The target is Arabidopsis thaliana flavin mononucleotide hydrolase 1 (chloroplastic).

Target sequence: ASGSCCLGSSSGDEISRKRKLPILLFDVMDTIVRDPFYQDVPAFFGMPMKQLLECKHPMVWIEFEKGLIDEEELARNFFIDGRDFDLEGLKECMRSGYSYLDGMQELLQTLAADDFEIHAFTNYPIWYNIIEDKLKLSAYLSWTFCSCIAGKRKPDPEFYLEVVGHLGVEPCDCIFIDDRPTNVKCAIEIGMGGLCFENADSLAKDLSDLGINVSVPKL

Starting binder sequence: MTPEEIAQAKATLAKLNDKMVDRMIAVAKKLDSDPKYQRRQVQKLLDEFRRESDNGEVKGITVDEGLILARFLLH

Folding the sequences together gives this model.
């Protein structure tokens, strides 16, 4: 995967340091970090997921992910009927539920040690700070592209274009890893590399097939 | 999603039991990007529900209704 993807600098005006490519863009929830929403949150509210889906507002979490509302507005509007709940308890439920998926901390550590540039590219609200506080993802990546800051969500093509514009690279200089195929498709459509995440072992193999050596001992 | 799609998704959700909802969520998370394969994934799951349940409302769920529900279920 080294060096054949993009036409290099056609300008002779300036000699710049070459950046190590590809730049790696990672989804966070259900790619690096366990998403507590599907099991822990229904348990916190004492109801099965079907009931939660019936009584929660259909758009409020999406608004929170886009940074359109703060957590007090989330709490007031989370349930359609306006019922109160223990917001700090819910946040502790989320914190308790965040963990690295098997092998992912080691995989990220290997990539970072080999000087790959790694950025989060995630749909998540300001609660990404709770993830960072607990799991210290910033040891391996930068929280550069979060929907709540950008005001956009994957798979909106505008978000992907903002990513390449911010990084100052061509789309083909990036590989995007995400567990959701529709998010990966959008990356591929704008010219990024894309890998659909299943687990750390299969990701290591996919990266190796692209020439990115991820030696993860004893997986 | 439009208000009409949300209303349709809620109507479909009401027909499913808790286990069916959990299985639909699992499928929704992994829907293929190709519409042909998306429809096949949903159709396969609905066929399983039809074999497992005598509920006429469940048996009557169309692939299009299942796809709308799958989009609604994504967090």
């Amino acid at each position: 995967a080294s060096g054949s993807c993009c036409l290099g600098s056609s300008s002779g005006d300036e000699i710049s340091r070459k950046r190590k490519l590809p730049i790696l863009l990672f989804d966070v929830m259900d790619t690096i970090v366990r998403d507590p929403f599907y099991q822990d949150v229904p348990a916190f509210f004492g109801m099965p997921m079907k009931q939660l889906l019936e009584c929660k507002h259909p758009m409020v979490w999406i608004e929170f992910e886009k940074g359109l509302i703060d957590e007090e507005e989330l709490a007031r509007n989370f349930f359609i009927d306006g019922r109160d709940f223990d917001l700090e308890g819910l946040k502790e439920c989320m914190r308790s539920g965040y963990s690295y998926l098997d092998g992912m901390q080691e995989l990220l550590q290997t990539l970072a040690a080999d000087d790959f540039e790694i950025h989060a590219f995630t749909n998540y609200p300001i609660w990404y700070n709770i993830i960072e506080d607990k799991l210290k993802l910033s040891a391996y990546l930068s929280w550069t592209f979060c929907s709540c800051i950008a005001g956009k969500r994957k798979p909106d093509p505008e978000f992907y274009l903002e990513v390449v514009g911010h990084l100052g690279v061509e789309p083909c200089d990036c590989i995007f890893i995400d567990d959701r195929p529709t998010n990966v498709k959008c990356a591929i459509e704008i010219g990024m590399g894309g890998l659909c995440f299943e687990n750390a072992d299969s990701l290591a193999k996919d990266l190796s097939d692209l020439g990115i050596n991820v030696s993860v001992p004893k997986l | 999603m439009t208000p009409e799609e949300i209303a349709q998704a809620k109507a479909t959700l009401a027909k499913l039991n808790d286990k069916m909802v959990d299985r639909m969520i699992a499928v929704a998370k992994k829907l293929d990007s190709d519409p042909k394969y998306q429809r096949r994934q949903v159709q396969k799951l609905l066929d399983e529900f039809r074999r497992e349940s005598d509920n006429g409302e469940v048996k009557g769920i169309t692939v299009d209704e299942g796809l709308i529900l799958a989009r609604f279920l994504l967090h």

All structures and effects on binding described here are a prediction model's estimates, presumably reasonable but not measured.

For the binder changes Leu16Asp, Val21Ile and Leu31Phe, the model expects binding to fall sharply. In the starting binder, loop residue Leu16 makes a backbone hydrogen bond with target Lys50, Val21 in helix 2 rests against that lysine, and loop residue Leu31 grazes target Pro181 and Thr182. The variant cannot be placed reliably on the target, so disruption around Lys50 is only a possible cause. The starting design remains the current lead.

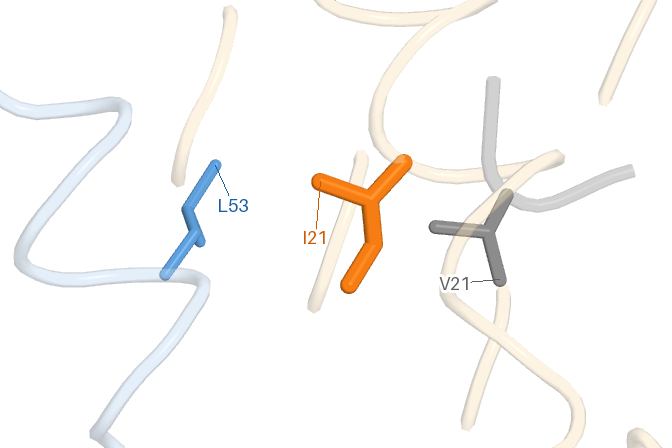
Val21Ile near target Leu53, with the old binder laid onto the new pose, the old side chain in gray, the new one in orange and the target residue in blue. Dashes in these pictures mark polar contacts in a single prediction; the text counts only contacts that most of the models share.

All told, the Lys10Gln, Ser33Ala, Lys36Ala and His75Gln variant is predicted to bind more strongly. At the binder's C-terminus, His75 lies against target Phe37, Tyr38 and Trp61 and hydrogen bonds to Trp61, whereas Gln75 meets target Ile62. Its neighbor Leu74 gains a backbone hydrogen bond with target Arg180, as does loop residue Ala33 with target Lys185. Binder position 10 only skims the target, and position 36 has no stable contact. Better seating of the terminus and loop may outweigh losses such as the salt bridge from binder Lys30 to target Glu198, though no change is isolated. All four are carried forward.

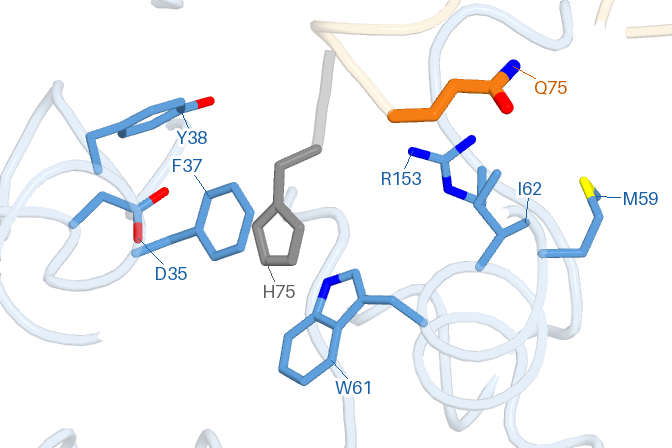
His75Gln among target residues including Phe37, Tyr38, Trp61 and Ile62.

With Ile25Val, Arg50Ala and Gly56Pro, the binder's modelled grip is about as tight as before. In helix 2, Val25 sits against target Tyr38 just as isoleucine does, suggesting that the smaller branched side chain suffices for this ring. Binder positions 50 and 56, in helices 3 and 4, make no lasting contact. Binder Leu73 regains packing with target Leu53, while binder Ala33 loses its hydrogen bond. The current lead is unchanged.

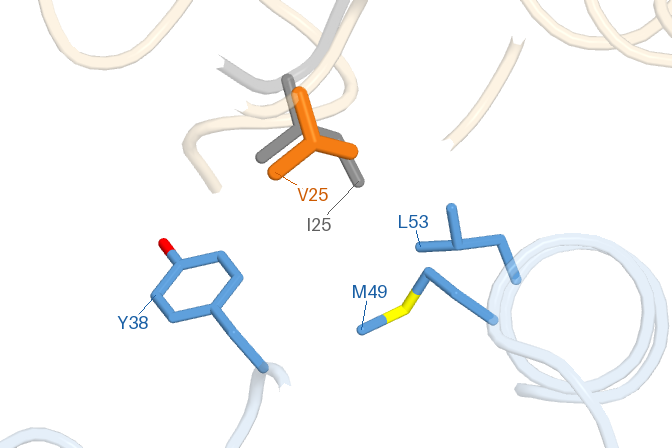
Ile25Val beside target Tyr38, Met49 and Leu53.

For Ile6Leu, Val21Ile and Lys29Ile, the model expects a large drop in binding. Lys29, in binder helix 2, both leans on target Tyr38 and forms a salt bridge with target Asp30; isoleucine keeps the packing but has no charge to offer. In helix 1, Leu6 retains target Met59 but loses Pro58, while binder Ile21 still meets target Lys50. The missing charge pair and reduced packing plausibly both contribute, and none of the changes is kept.

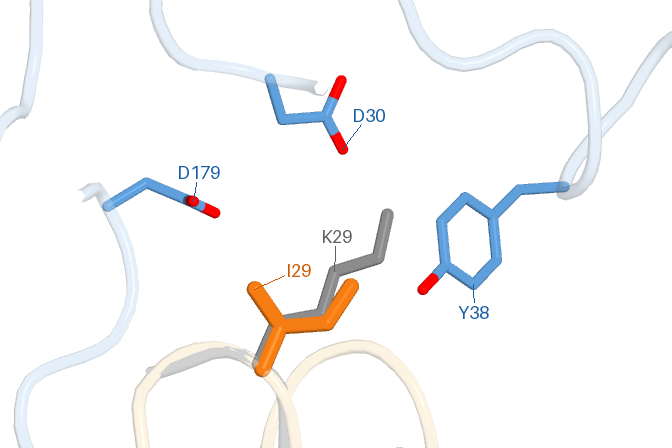
Lys29Ile with target Asp30, Tyr38 and Asp179.

Overall, the Leu13Arg, Asn17Gln, Val21Asp and Gln75Trp variant is computed to bind far more weakly. In the current lead, Leu13 of helix 1 packs against target Leu53 and Glu54, Val21 and, more faintly, Asn17 touch target Lys50, and Gln75 meets target Ile62. The model finds no dependable bound arrangement for the variant. Putting charges at hydrophobic packing positions is a likely liability, though the bulky tryptophan could also interfere. The variant is set aside.

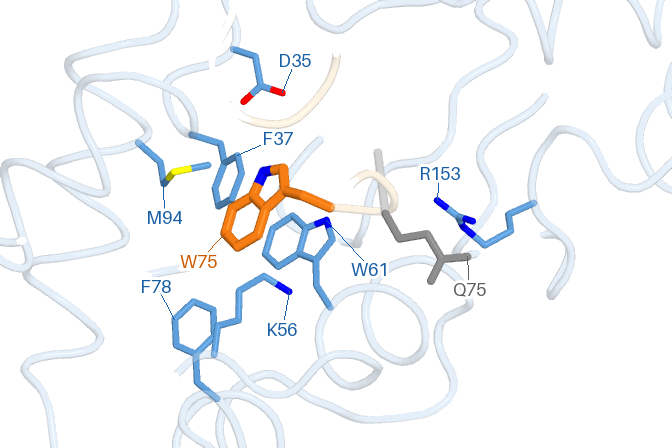
Gln75Trp among target residues including Phe37, Lys56, Trp61 and Arg153.

The Ala33Ser, Tyr37Ser and Gln75His variant's predicted grip is slightly looser than the current lead's. Binder Ser33 contacts target Pro181 in place of alanine's packing and backbone hydrogen bond with target Lys185. His75 stays on target Ile62, and binder position 37, in helix 3, remains out of steady contact. Binder Lys29 also loses its salt bridge, and binder Phe72 leaves target Pro58, which may add to the small decline. The changes are not retained.

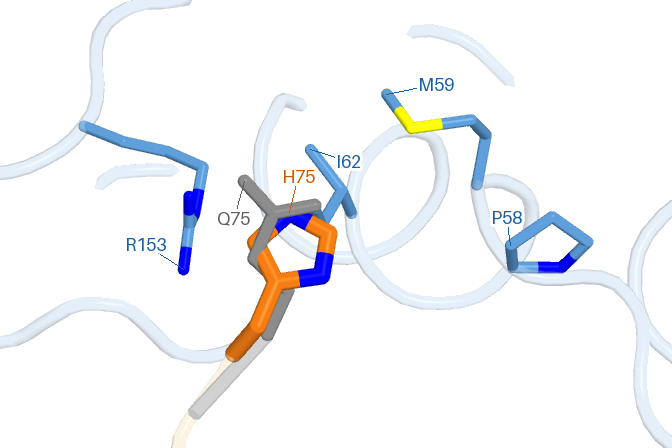
Gln75His with target Pro58, Met59, Ile62 and Arg153.

For Ala33Ser and Gln75His combined with Gln43Arg and Lys59Asp, the model expects binding to fall. Here His75 returns to target Phe37 and Trp61, but binder Leu74 loses its hydrogen bond with target Arg180. Ser33 only brushes target Thr182 and Lys185, although binder Asp32 gains a salt bridge to that lysine. Binder positions 43 and 59 lack stable contacts. Both variants restoring Ser33 and His75 fare worse, which hints that the alanine and glutamine pair suits the site better, without showing which member matters. The current lead stands.

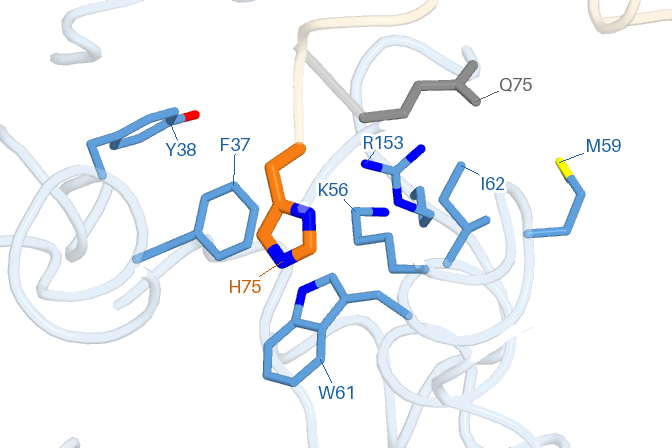
Gln75His among target residues including Phe37, Tyr38, Trp61 and Ile62.

On balance, the Ile25Val, Asp32Pro and Leu73Val variant is predicted to bind slightly more strongly. Val73, in helix 5, packs against target Leu53, which the leucine hardly reaches in the current lead, and Val25 keeps target Tyr38. Pro32 grazes target Pro181 and may stiffen its loop, since proline restricts backbone rotation. These effects could offset the backbone hydrogen bonds lost at binder Ala33 and Leu74, but their shares cannot be separated. All three changes enter the current lead.

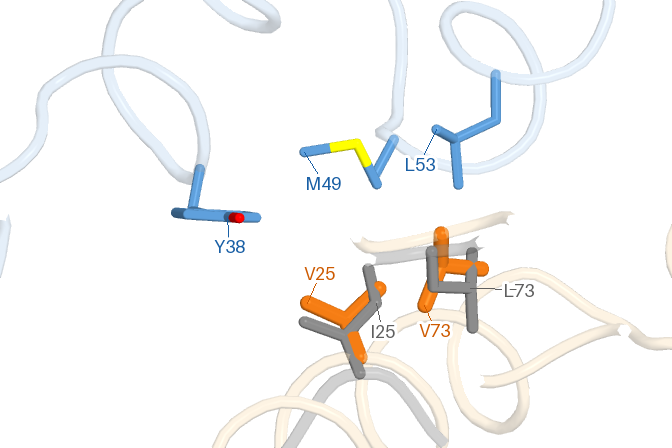
Ile25Val and Leu73Val with target Tyr38, Met49 and Leu53.

With Lys30Tyr, Ala33Trp and Gln75Ala, the modelled grip is looser than before. Tyr30, in helix 2, settles against target Asp179, which the lysine only skims. Trp33 keeps alanine's contacts with target Pro181, Thr182 and Lys185 and extends to target Val184 and Ile188, while Ala75 still meets target Ile62. The contacts do not explain the decline, but they show that covering more surface need not improve a prediction. The variant is dropped.

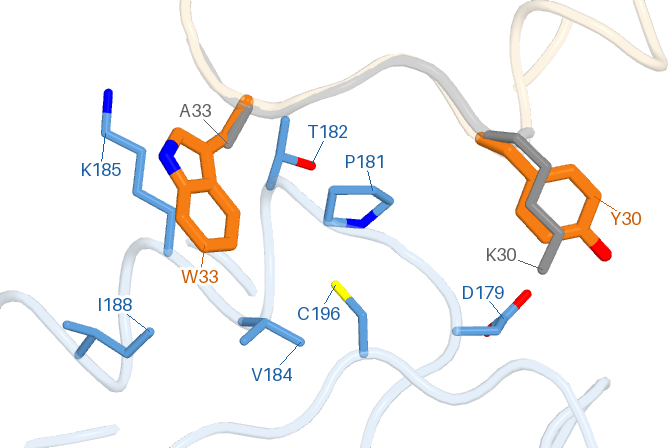
Ala33Trp and Lys30Tyr near target residues including Asp179, Pro181, Lys185 and Ile188.

For Lys19Asp, Arg71Glu and Val73Ala, the model expects binding to hold roughly steady. The short Ala73 keeps only a faint touch on target Leu53, and binder positions 19 and 71, in helices 2 and 5, have no lasting contact with either charge. New packing of binder Val21 against target Met49 and a restored salt bridge from binder Lys30 to target Glu198 may compensate. The current lead stays as it is.

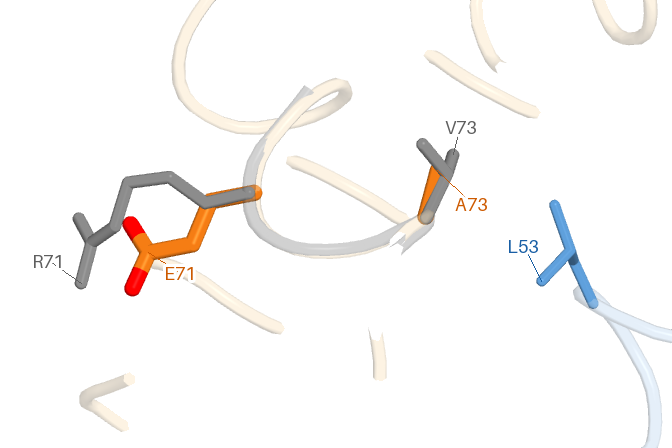
Val73Ala and Arg71Glu, shown with target Leu53.

All told, the Val21Leu, Lys29Ile, Ala33Trp and Phe72Asp variant is expected to bind much more weakly. In the current lead, these positions engage target Lys50, Asp30 and Tyr38, the helix around Thr182, and Pro58. No trustworthy complex emerges for the variant, so the reasons rest on chemistry alone: isoleucine cannot pair with a carboxylate, and aspartate is a poor substitute for an aromatic ring against proline. None of the changes is adopted.

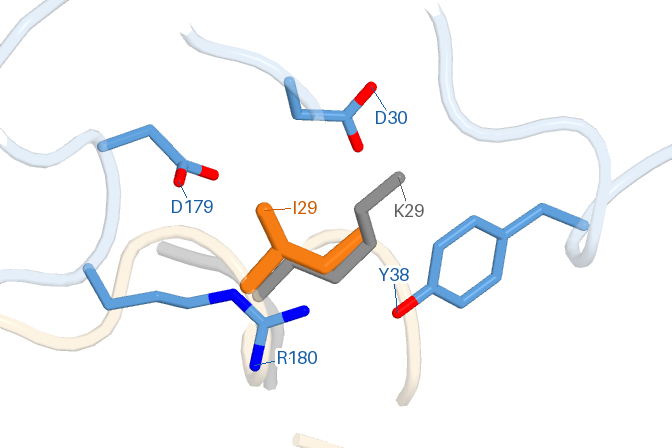
Lys29Ile with target Asp30, Tyr38, Asp179 and Arg180.

The Asn17Asp, Pro32Asp and Val73Ala variant's computed grip is looser than the current lead's. Binder loop positions 17 and 32 still only brush target Lys50 and Pro181, respectively, and Ala73 gives up firm packing with target Leu53. Binder Leu74 gains contact with target Tyr38, but binder Ala14 loses its backbone hydrogen bond with target Lys50, and the Lys29 salt bridge breaks. Because Val73Ala is tolerated in an earlier combination, the loop changes seem the likelier cause. The variant is not carried forward.

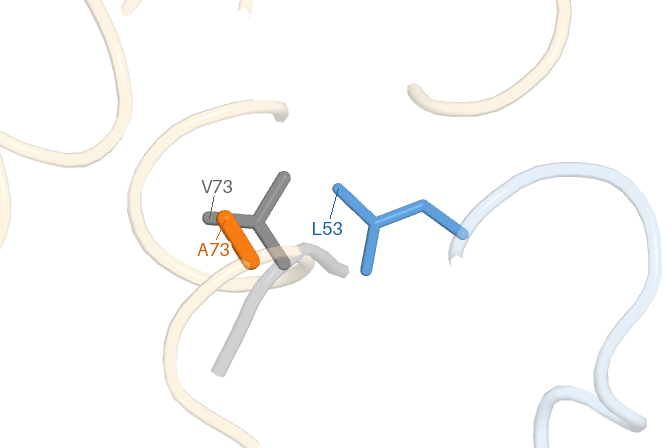
Val73Ala beside target Leu53.

For Ile6Tyr, Asn17Gln, Asp18Tyr and Asp22Val, the model expects binding to fall steeply. Binder Tyr6 keeps target Pro58 but loses Met59. In helix 2, Tyr18 adds target Lys50 to aspartate's contact with target Pro48, while binder positions 17 and 22 stay in marginal contact. A poorer fit at position 6, or the removal of negative charge near Lys50, may be responsible, although the contacts do not account for so large a drop. The current lead is retained.

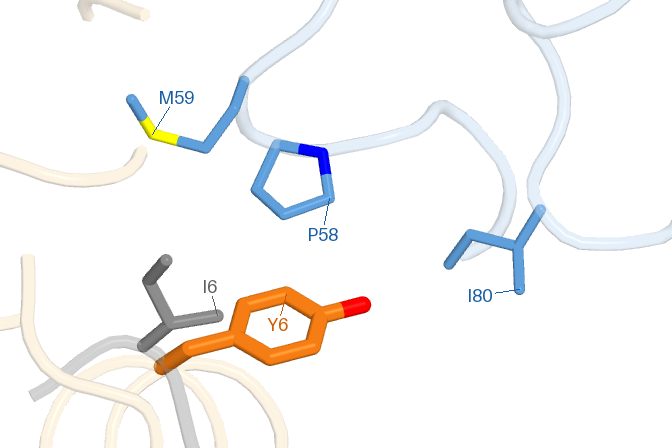
Ile6Tyr with target Pro58, Met59 and Ile80.

Taken as a whole, the Asn17Ser, Lys19Asp and Tyr37Ala variant is predicted to bind slightly more strongly. Binder Ser17 grazes target Lys50 as asparagine does, and binder positions 19 and 37 have no stable target contact before or after. The contacts therefore leave this small gain unexplained. All three changes are kept.

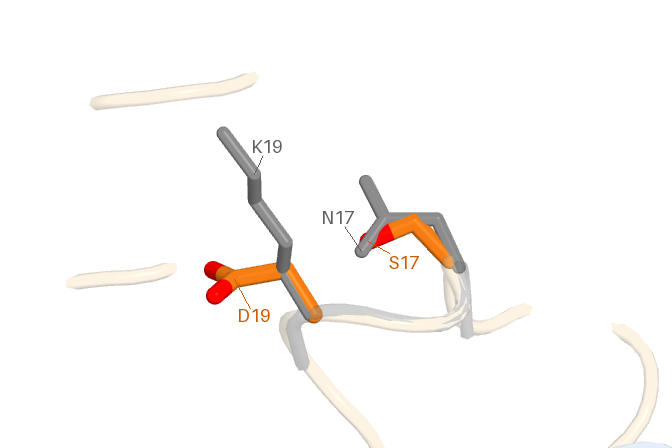
Asn17Ser and Lys19Asp, with no target residue close enough to be drawn.

This last variant is the best overall, with a confidently modelled interface and predicted binding far stronger than that of the start. It carries Lys10Gln, Asn17Ser, Lys19Asp, Ile25Val, Asp32Pro, Ser33Ala, Lys36Ala, Tyr37Ala, Leu73Val and His75Gln.

Final binder sequence: MTPEEIAQAQATLAKLSDDMVDRMVAVAKKLPADPAAQRRQVQKLLDEFRRESDNGEVKGITVDEGLILARFVLQ

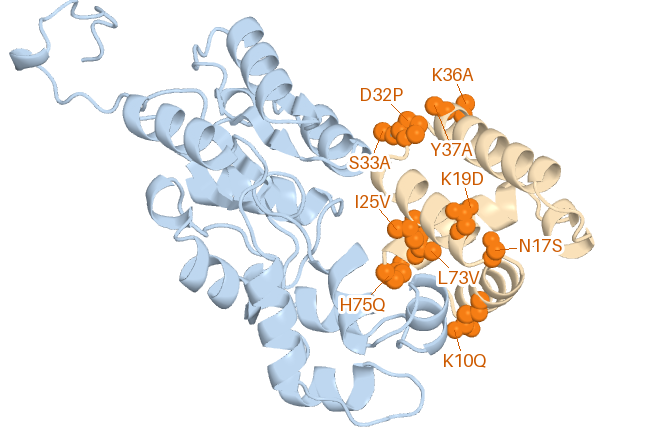
The final complex, with the target in pale blue, the binder in pale orange and side chains that differ from the start as orange spheres.

Against this target, the predictions favor a largely hydrophobic binder face: Ile6 on target Pro58 and Met59, Phe72 on target Pro58, Leu13 and Val73 on target Leu53, and valine or isoleucine at position 25 on target Tyr38. They also favor binder Lys29, whose chain rests on Tyr38 while its charge pairs with target Asp30. Target Lys50 is held by binder Val21 and by backbone hydrogen bonds with binder Ala14 and Leu16, with binder Asp18 on nearby target Pro48. At the edges, the preferred combination places a small Ala33, preceded by proline, against target Pro181, Thr182 and Lys185, with binder Leu74 on target Arg180 and Gln75 on target Ile62.

The predictions disfavor variants that put charges at binder positions 13, 21 or 72, remove Lys29, replace Ile6, or enlarge Val21 or Ala33. Each of these changes comes alongside others, so the cautions apply most firmly to the combinations tested.